A glutamate on one helix of the target, a streptococcal type II toxin of the RelE/ParE family, sits at the center of this site, with charged neighbors on one side and a nonpolar patch on the other. The binder is an antibody Fv, numbered sequentially along each chain rather than by an antibody convention. All structures and outcomes here are computed predictions, with each design judged at its interface and nothing measured.

Target sequence: MDRYKVELAPEVFEQIQSIKNYITVVLQSLVNADRTVERIFDDLERLELFPERGFDADEKVGVQLSKHVKSRGISISKGSYLAFYTIKEDEKLVYVTHLVSSKSDYASLFKL

Starting binder: VH: EVQLVESGGGLVKPGGSLKLSCAASGFTFSDYKMSWVRQTPEKRLEWVAMITTSFNLEYYPDSVKGRFTISRDNAKNTLYLQMSSLRSEDTAMYYCAREEHGVGFDYWGQGTLVTVSS VL: DIQMTQSPASQSASLGESVTITCLASQTVDNELAWYQQKPGKSPQLLIYAASNLFDGVPSRFSGSGSGTKFSFKISSLQAEDFVSYYCQQYDELPYTFGGGTKLEIK

Structure prediction before any mutation:
Amino acid sequence: MDRYKVELAPEVFEQIQSIKNYITVVLQSLVNADRTVERIFDDLERLELFPERGFDADEKVGVQLSKHVKSRGISISKGSYLAFYTIKEDEKLVYVTHLVSSKSDYASLFKL
Amino acid sequence: EVQLVESGGGLVKPGGSLKLSCAASGFTFSDYKMSWVRQTPEKRLEWVAMITTSFNLEYYPDSVKGRFTISRDNAKNTLYLQMSSLRSEDTAMYYCAREEHGVGFDYWGQGTLVTVSS
Amino acid sequence: DIQMTQSPASQSASLGESVTITCLASQTVDNELAWYQQKPGKSPQLLIYAASNLFDGVPSRFSGSGSGTKFSFKISSLQAEDFVSYYCQQYDELPYTFGGGTKLEIK
């Protein structure tokens, strides 16, 4: 069984912090913020196993998210978010490039 | 054969500190979440710390947060628990436990006894 | 925090009987529920994970069922070595929490 290491782009850390801040401040629930962040990290670490199962992220978004490799995606935190990632098989590395709300117009954020 | 061997337990006075170690063998240590679980004299089991794999995140219940620090050295296949500001209610057998996602704690060490007493 | 209420705290039974132990969670834990056996002087050992799956090497007389908040653990045809302690544990969300345990005693 091949096991991968998972790394996060800096922008993903920023998005997780933004999610935490929104739930803490706007929804006034530190408990739910902590639980959501814990679920997000746990779901992202699950990519250590069978990361090839993810859907085609470029097709879902409508643009190429990474210049050199096809991006894949998974649903995160019981469907609240989508994570997009790439796989470097020769390094056994999963690199998470994006984390977006599943209900946002995330495709428009990548078009220029 | 998965083996987990704890050490470093002993008698310590309230307010004192102690560092536990857990030597792991028989598996790729860096691939697994690791936890410390304690069992009180009343036989209650309490999870007290976890450290994750890729992100190296540390989690604690409120009862020990700020007083205990879990860490791992993947090159030495060793898990640690640094305990400080110890209280009598921290008296317990401390177990090192391996966690696989979706399974829970599949392997446990034999434990090391920590006694906090005046 | 998710409270795990395990019952009974102790139970007497005879060789060859069947027993059922229950755990109630204060909120849903889906199927992320484990059962452990602990012999005197030993560490806990995993018997059942994901509510109903037998861990490797565990005899088929052990079984688990349930989902959500109500879980059952059954030992069919009790053998002498089964008269020890048992714990449930949820691993759905942190902090992980255990039931209070059940000590099984021979009549």

That glutamate is target Glu45, and heavy-chain CDR-H2 gathers around it. The nonpolar patch joins target Val6 and Leu8, on a strand, to helical Phe41 and Leu44. At the edges, heavy-chain CDR-H1 and CDR-H3 meet target Arg3, and light-chain CDR-L3 meets target Arg35. Each step mutates the parent sequence, meaning the best design so far.

The first step puts leucine in place of heavy-chain Phe55, whose ring rests on target Val6, Leu8, Phe41, Leu44 and Glu45 while its backbone hydrogen-bonds to Glu45. With this mutation, the predicted hold on the target loosens sharply, and the parent sequence stays. No reliable pose emerges. Leucine is also nonpolar, so the patch probably needs the size and flat shape of the ring as well.

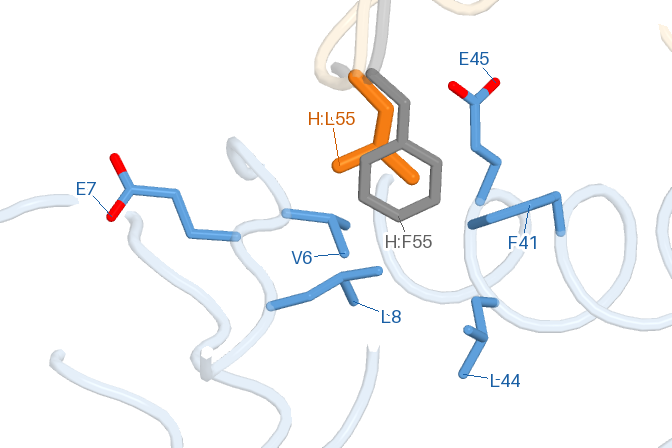
Leucine in place of heavy-chain Phe55 near target Val6, Leu8, Phe41 and Leu44, with the old side chain gray, the new one orange and target residues blue. In every panel, a dashed line is a polar contact in that particular model; the text follows the consensus of the predictions, so the two can differ.

Next comes lysine in place of heavy-chain His101, a CDR-H3 residue that lies against target Arg46 and hydrogen-bonds to it. Applied to this binder, it yields a much looser predicted binder and is dropped. The complex cannot be placed with confidence. A flexible positive side chain is plausibly a poor partner for arginine, against which a ring can stack.

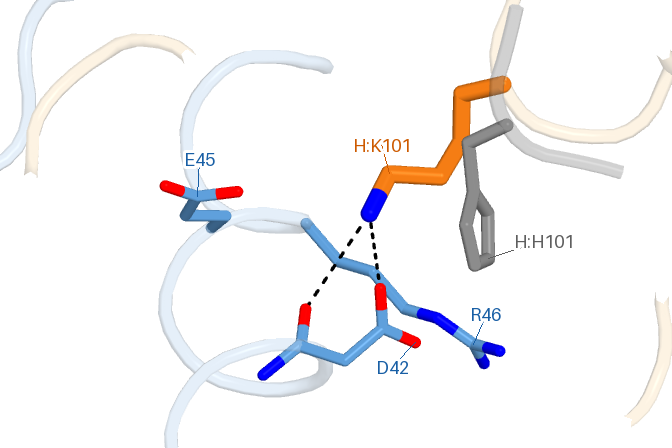
Lysine in place of heavy-chain His101, with target Asp42, Glu45 and Arg46.

Valine in place of heavy-chain Tyr59 changes a CDR-H2 residue that leans on target Glu38. Relative to the parent sequence, it makes a far poorer binder in the prediction and is not kept. The pose becomes uncertain. Valine may be too short to cover Glu38, and it offers no polar group in compensation.

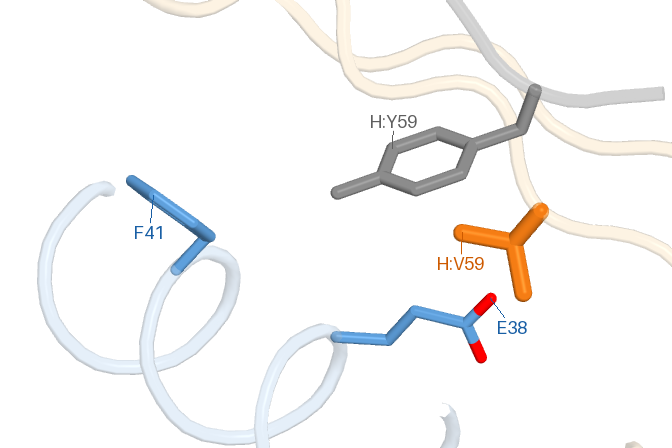
Valine in place of heavy-chain Tyr59, with target Glu38 and Phe41.

The following step combines heavy-chain mutations: asparagine in place of Asp31, which pairs with target Arg3, arginine in place of Thr52, which hydrogen-bonds to target Glu45, and arginine in place of Tyr59, over target Glu38. With these, the modelled hold loosens greatly, and the set is discarded. Heavy-chain Arg52 forms salt bridges with target Glu38, Asp42 and Glu45, and heavy-chain Arg59 with Glu38. However, heavy-chain Asn31 merely rests on target Arg3, and heavy-chain Ser54 and Phe55 lose hydrogen bonds involving the backbone. The new charge pairs may come at the cost of CDR-H2's close fit.

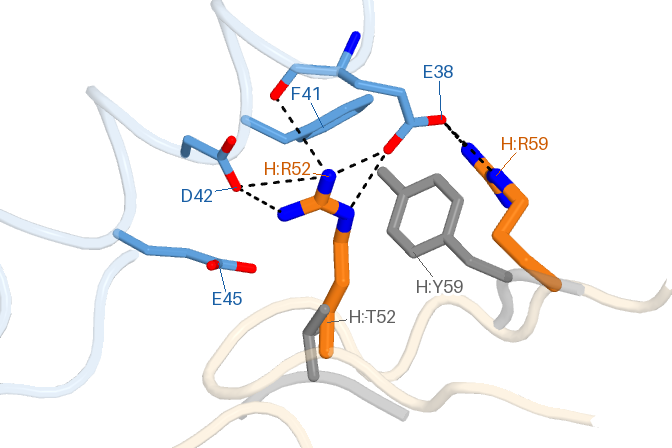
Arginines in place of heavy-chain Thr52 and Tyr59, with target Glu38, Phe41, Asp42 and Glu45.

Another heavy-chain set puts glutamate in place of Asp31, tyrosine in place of Thr52 and methionine in place of Phe55, the partners of target Arg3, Glu45 and the nonpolar patch respectively. It yields a far looser predicted binder and is set aside. No dependable pose remains. Losing the phenylalanine ring could suffice, but the mutations cannot be separated.

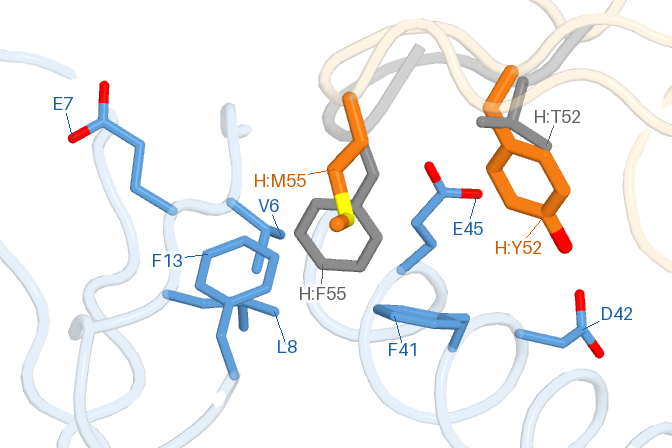
Methionine in place of heavy-chain Phe55 and tyrosine in place of Thr52, overlaid on the earlier pose near target Val6, Leu8, Phe41 and Glu45.

Aspartate in place of heavy-chain Gly102 adds a side chain at a CDR-H3 position with no stable target contact. Relative to the parent sequence, this makes a better predicted binder, and the mutation is carried forward. Heavy-chain Asp102 forms a salt bridge with target Arg46. The gain likely comes from supplying an opposite charge without giving up an existing side-chain contact.

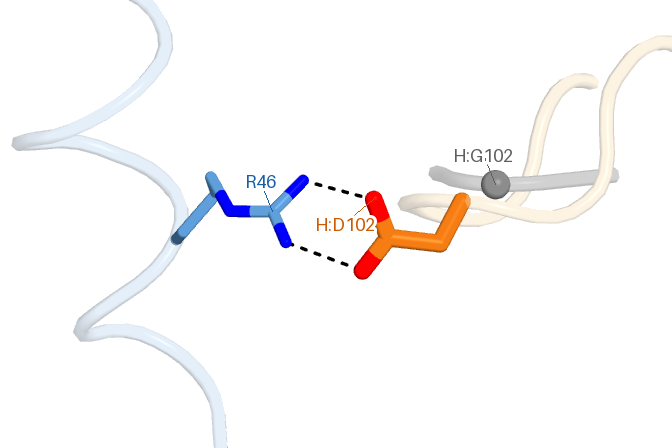
Aspartate in place of heavy-chain Gly102, with target Arg46.

On CDR-L3, tyrosine in place of light-chain Glu93 replaces a residue that lies along target Arg35 and forms a salt bridge with it. With this mutation, the computed hold loosens markedly, so the glutamate stays. The tyrosine instead hydrogen-bonds to the backbone of target Leu30 and touches target Asn32. Contacts appear elsewhere, including a salt bridge from light-chain Glu32 to target Arg39, but they apparently do not replace the pairing with Arg35.

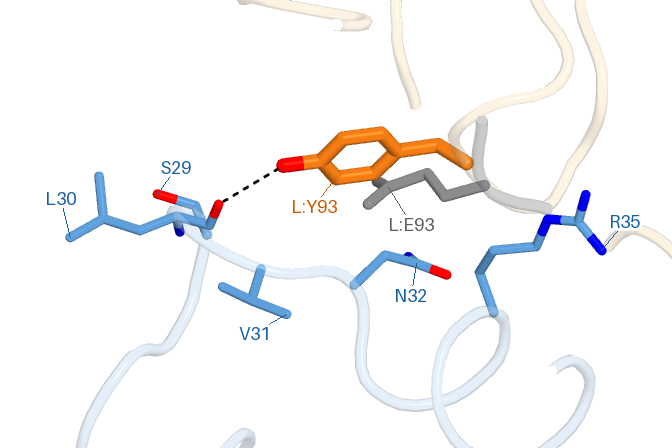
Tyrosine in place of light-chain Glu93, with the old binder overlaid on the new pose near target Leu30, Asn32 and Arg35.

Back on the heavy chain, a step puts arginine in place of Lys33, arginine in place of Thr52 and serine in place of Tyr59. The old residues meet target Asp42, Glu45 and Glu38 respectively. Together the mutations yield a looser predicted binder and are not kept. Heavy-chain Arg33 bridges target Asp42 and Glu45, heavy-chain Arg52 also pairs with Asp42, and heavy-chain Ser59 hydrogen-bonds to target Glu38. Meanwhile light-chain Glu93 leaves target Arg35 for Arg39. Crowding arginines around the same acids may shift the binder.

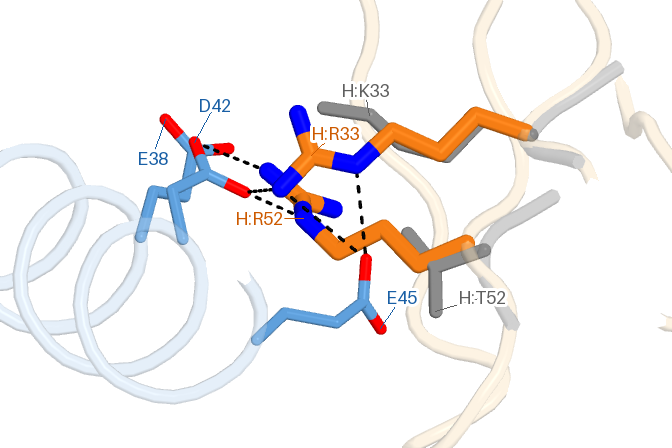
Arginines in place of heavy-chain Lys33 and Thr52, with target Glu38, Asp42 and Glu45.

The next heavy-chain set is glycine in place of Ser30, arginine in place of Lys33 and phenylalanine in place of His101. Ser30 has no lasting contact, Lys33 pairs with target Asp42, and His101 now lies on target Glu45 and Arg46 and hydrogen-bonds to Glu48. Relative to the parent sequence, the set makes a better predicted binder and becomes the new parent. Heavy-chain Arg33 reaches both target Asp42 and Glu45, heavy-chain Phe101 covers target Glu45 and Arg46, and heavy-chain Gly30 only grazes target Lys5. The light-chain Leu94 backbone gains a hydrogen bond to target Arg35, while heavy-chain Asp31 loses its salt bridge to target Arg3. Arginine's broader reach and the nonpolar ring may both help, but no mutation can be credited alone.

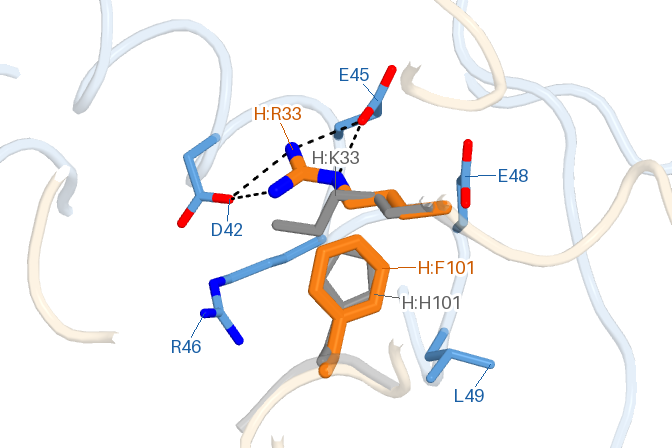
Phenylalanine in place of heavy-chain His101 and arginine in place of Lys33, with target Asp42, Glu45, Arg46 and Glu48.

Glutamine in place of heavy-chain Phe55 and glutamine in place of heavy-chain Tyr59 remove the rings on the nonpolar patch and target Glu38. They come with arginine in place of light-chain Pro95, which has no regular contact. With these mutations, the predicted hold loosens severely, and none is retained. The binder finds no convincing position. A polar amide on the nonpolar patch is one likely contributor.

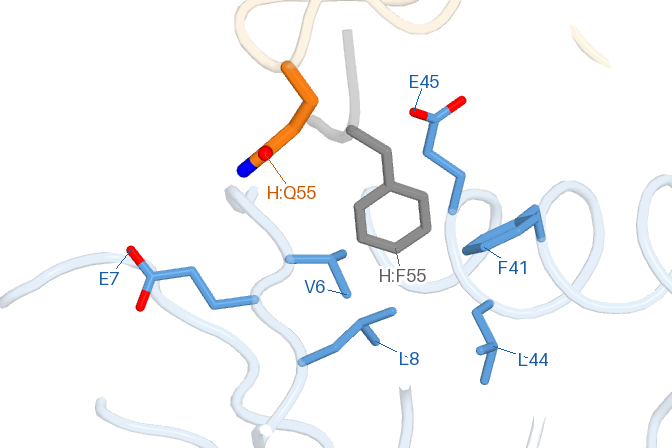
Glutamine in place of heavy-chain Phe55, overlaid on the earlier pose near target Val6, Leu8, Phe41 and Leu44.

Tyrosine in place of heavy-chain Thr53 alters a CDR-H2 residue that hydrogen-bonds to target Glu45 and Glu48. Applied to this binder, it yields a much looser modelled complex, and threonine stays. The pose is unresolved. Tyrosine keeps a hydroxyl but probably holds it too far from the backbone to serve the same glutamates.

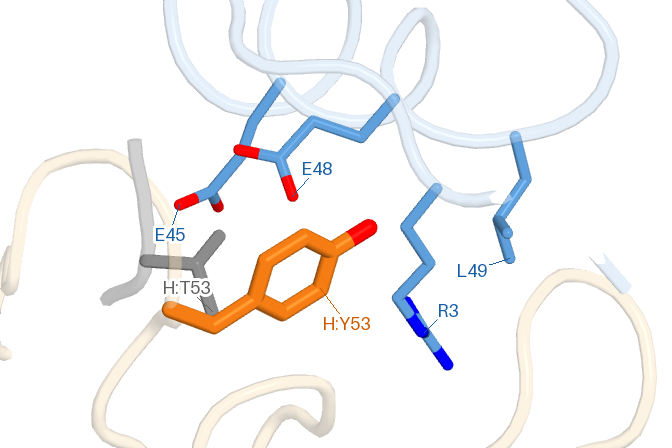
Tyrosine in place of heavy-chain Thr53, with target Arg3, Glu45, Glu48 and Leu49.

Aspartate in place of heavy-chain Thr52 changes the neighboring hydrogen-bond partner of target Glu45. Relative to the parent sequence, it makes a far poorer predicted binder and is dropped. No trustworthy pose results. The likely problem is exchanging a hydrogen-bond donor for a negative charge beside another carboxylate.

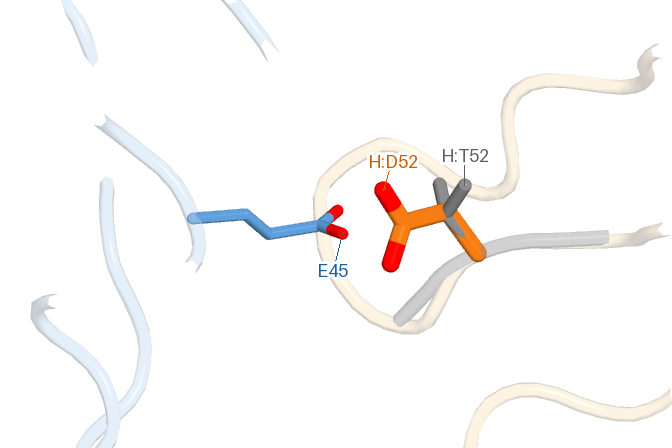
Aspartate in place of heavy-chain Thr52, overlaid on the earlier pose beside target Glu45.

A further heavy-chain step puts isoleucine in place of Thr53, glutamate in place of Tyr59 and leucine in place of Phe101. The old residues contact, in order, target Glu45 and Glu48, target Glu38, and target Glu45 and Arg46. With this set, the computed hold loosens greatly, and the parent sequence stands. The binder's placement is uncertain. A missing hydroxyl, an acid facing Glu38 and a lost ring could each contribute.

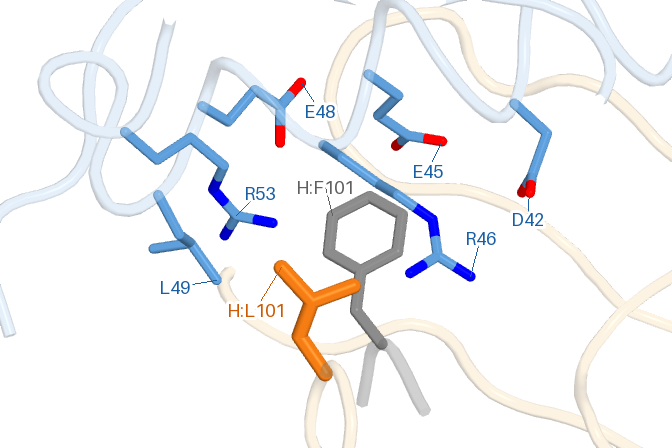
Leucine in place of heavy-chain Phe101, with target Asp42, Glu45, Arg46 and Leu49.

Arginine in place of heavy-chain Phe55, on the nonpolar patch, is tried with tyrosine in place of light-chain Leu94, whose backbone bonds to target Arg35, and valine in place of light-chain Pro95, which makes no steady contact. The combination yields a far looser predicted binder and is discarded. It settles into no clear pose. Burying a charge among nonpolar residues is probably costly, though the light-chain mutations may matter too.

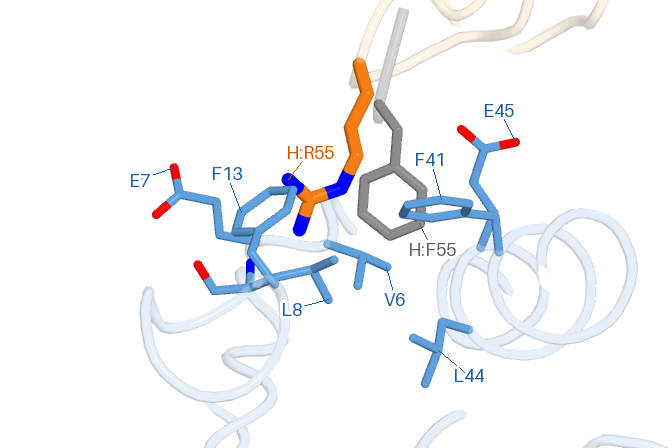
Arginine in place of heavy-chain Phe55, overlaid on the earlier pose near target Val6, Leu8, Phe41 and Leu44.

Another step puts lysine in place of heavy-chain Thr53, serine in place of heavy-chain Phe101 and serine in place of light-chain Glu93. These positions hold, in order, target Glu45 and Glu48, target Glu45 and Arg46, and target Arg35. Relative to the parent sequence, the set makes a much poorer predicted binder and is not adopted. Without a credible pose, no contacts explain the result, although mutations at heavy-chain 53 and light-chain 93 have each been costly alone.

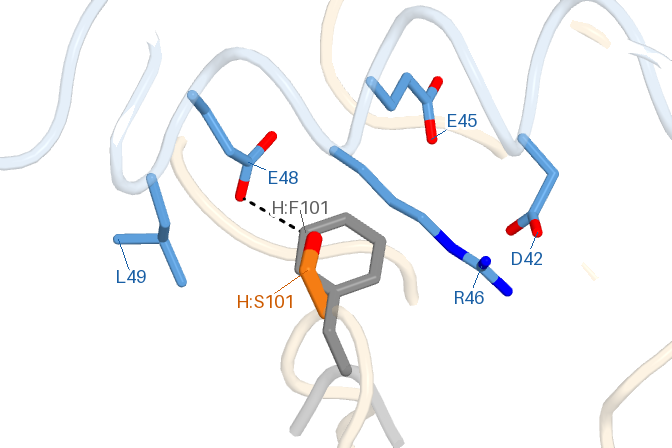
Serine in place of heavy-chain Phe101, with target Asp42, Glu45, Arg46 and Leu49.

Proline in place of heavy-chain Leu57, which rests on target Phe41, comes with histidine in place of heavy-chain Phe101, over target Glu45 and Arg46, and tyrosine in place of light-chain Leu94, by target Arg35. With these, the predicted hold loosens sharply, and the parent sequence stays. The histidine keeps the ring's contacts and hydrogen-bonds to Glu45, while the tyrosine meets target Glu38 and Asp42. The proline loses Phe41, heavy-chain Ser54 loses target Val6, and heavy-chain Tyr32 loses target Arg3. Proline may distort CDR-H2 beyond what the added contacts can offset.

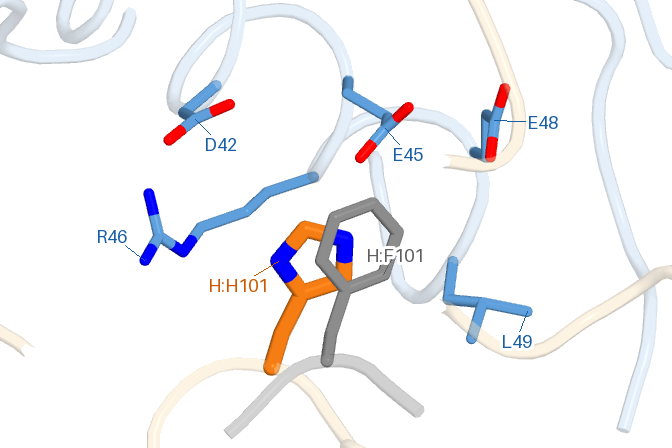
Histidine in place of heavy-chain Phe101, with target Asp42, Glu45, Arg46 and Glu48.

Asparagine in place of heavy-chain Thr53 offers another small polar side chain where threonine bonds to target Glu45 and Glu48. Applied to this binder, it yields a far looser predicted binder and is not kept. Asparagine retains only the bond to Glu48, and heavy-chain Ser54 loses target Val6 and its own backbone bond to Glu48. Threonine's particular shape seems to position its neighbor too.

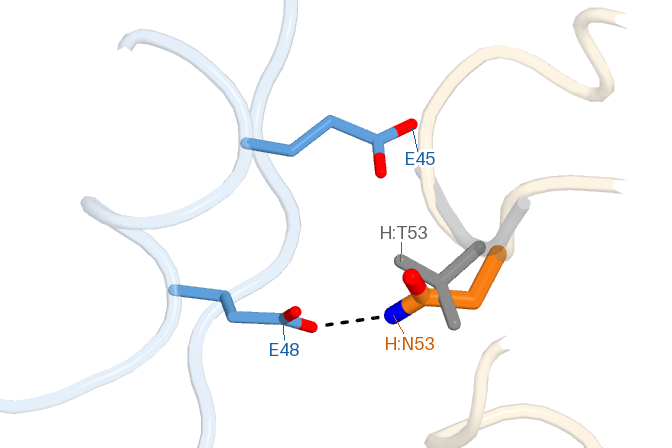
Asparagine in place of heavy-chain Thr53, with target Glu45 and Glu48.

The best design overall carries heavy-chain Gly30, Arg33, Phe101 and Asp102, with the light chain unchanged. It is predicted to bind far better than the start, with a confidently modelled interface.

Final binder: VH: EVQLVESGGGLVKPGGSLKLSCAASGFTFGDYRMSWVRQTPEKRLEWVAMITTSFNLEYYPDSVKGRFTISRDNAKNTLYLQMSSLRSEDTAMYYCAREEFDVGFDYWGQGTLVTVSS VL: DIQMTQSPASQSASLGESVTITCLASQTVDNELAWYQQKPGKSPQLLIYAASNLFDGVPSRFSGSGSGTKFSFKISSLQAEDFVSYYCQQYDELPYTFGGGTKLEIK

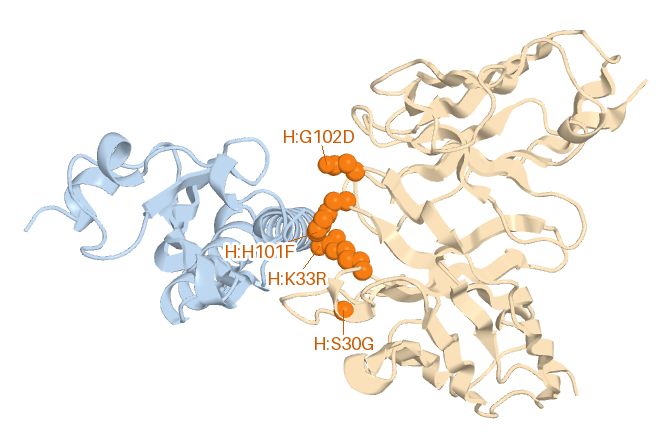
The whole final complex, with the target pale blue, the binder pale orange and side chains that differ from the start as orange spheres.

Against this target, the predictions favor keeping CDR-H2 intact. Heavy-chain Phe55 supplies a large aromatic ring for target Val6, Leu8, Phe41 and Leu44, with heavy-chain Leu57 on Phe41 and Tyr59 over target Glu38. Small hydroxyl side chains at heavy-chain 52, 53 and 54 hydrogen-bond, along with their backbone, to target Glu45, Glu48 and Val6.

Around that core, the predictions favor acids at heavy-chain 102 for target Arg46 and light-chain 93 for target Arg35, while heavy-chain Glu100 pairs with target Arg3. They also favor arginine at heavy-chain 33 for target Asp42 and Glu45 and a ring at heavy-chain 101, though the arginine and phenylalanine are supported only as part of a set. They disfavor an acid at heavy-chain 52, lysine at heavy-chain 101, replacements for the CDR-H2 threonines or rings, and extra salt bridges that come at the expense of that loop's hydrogen bonds.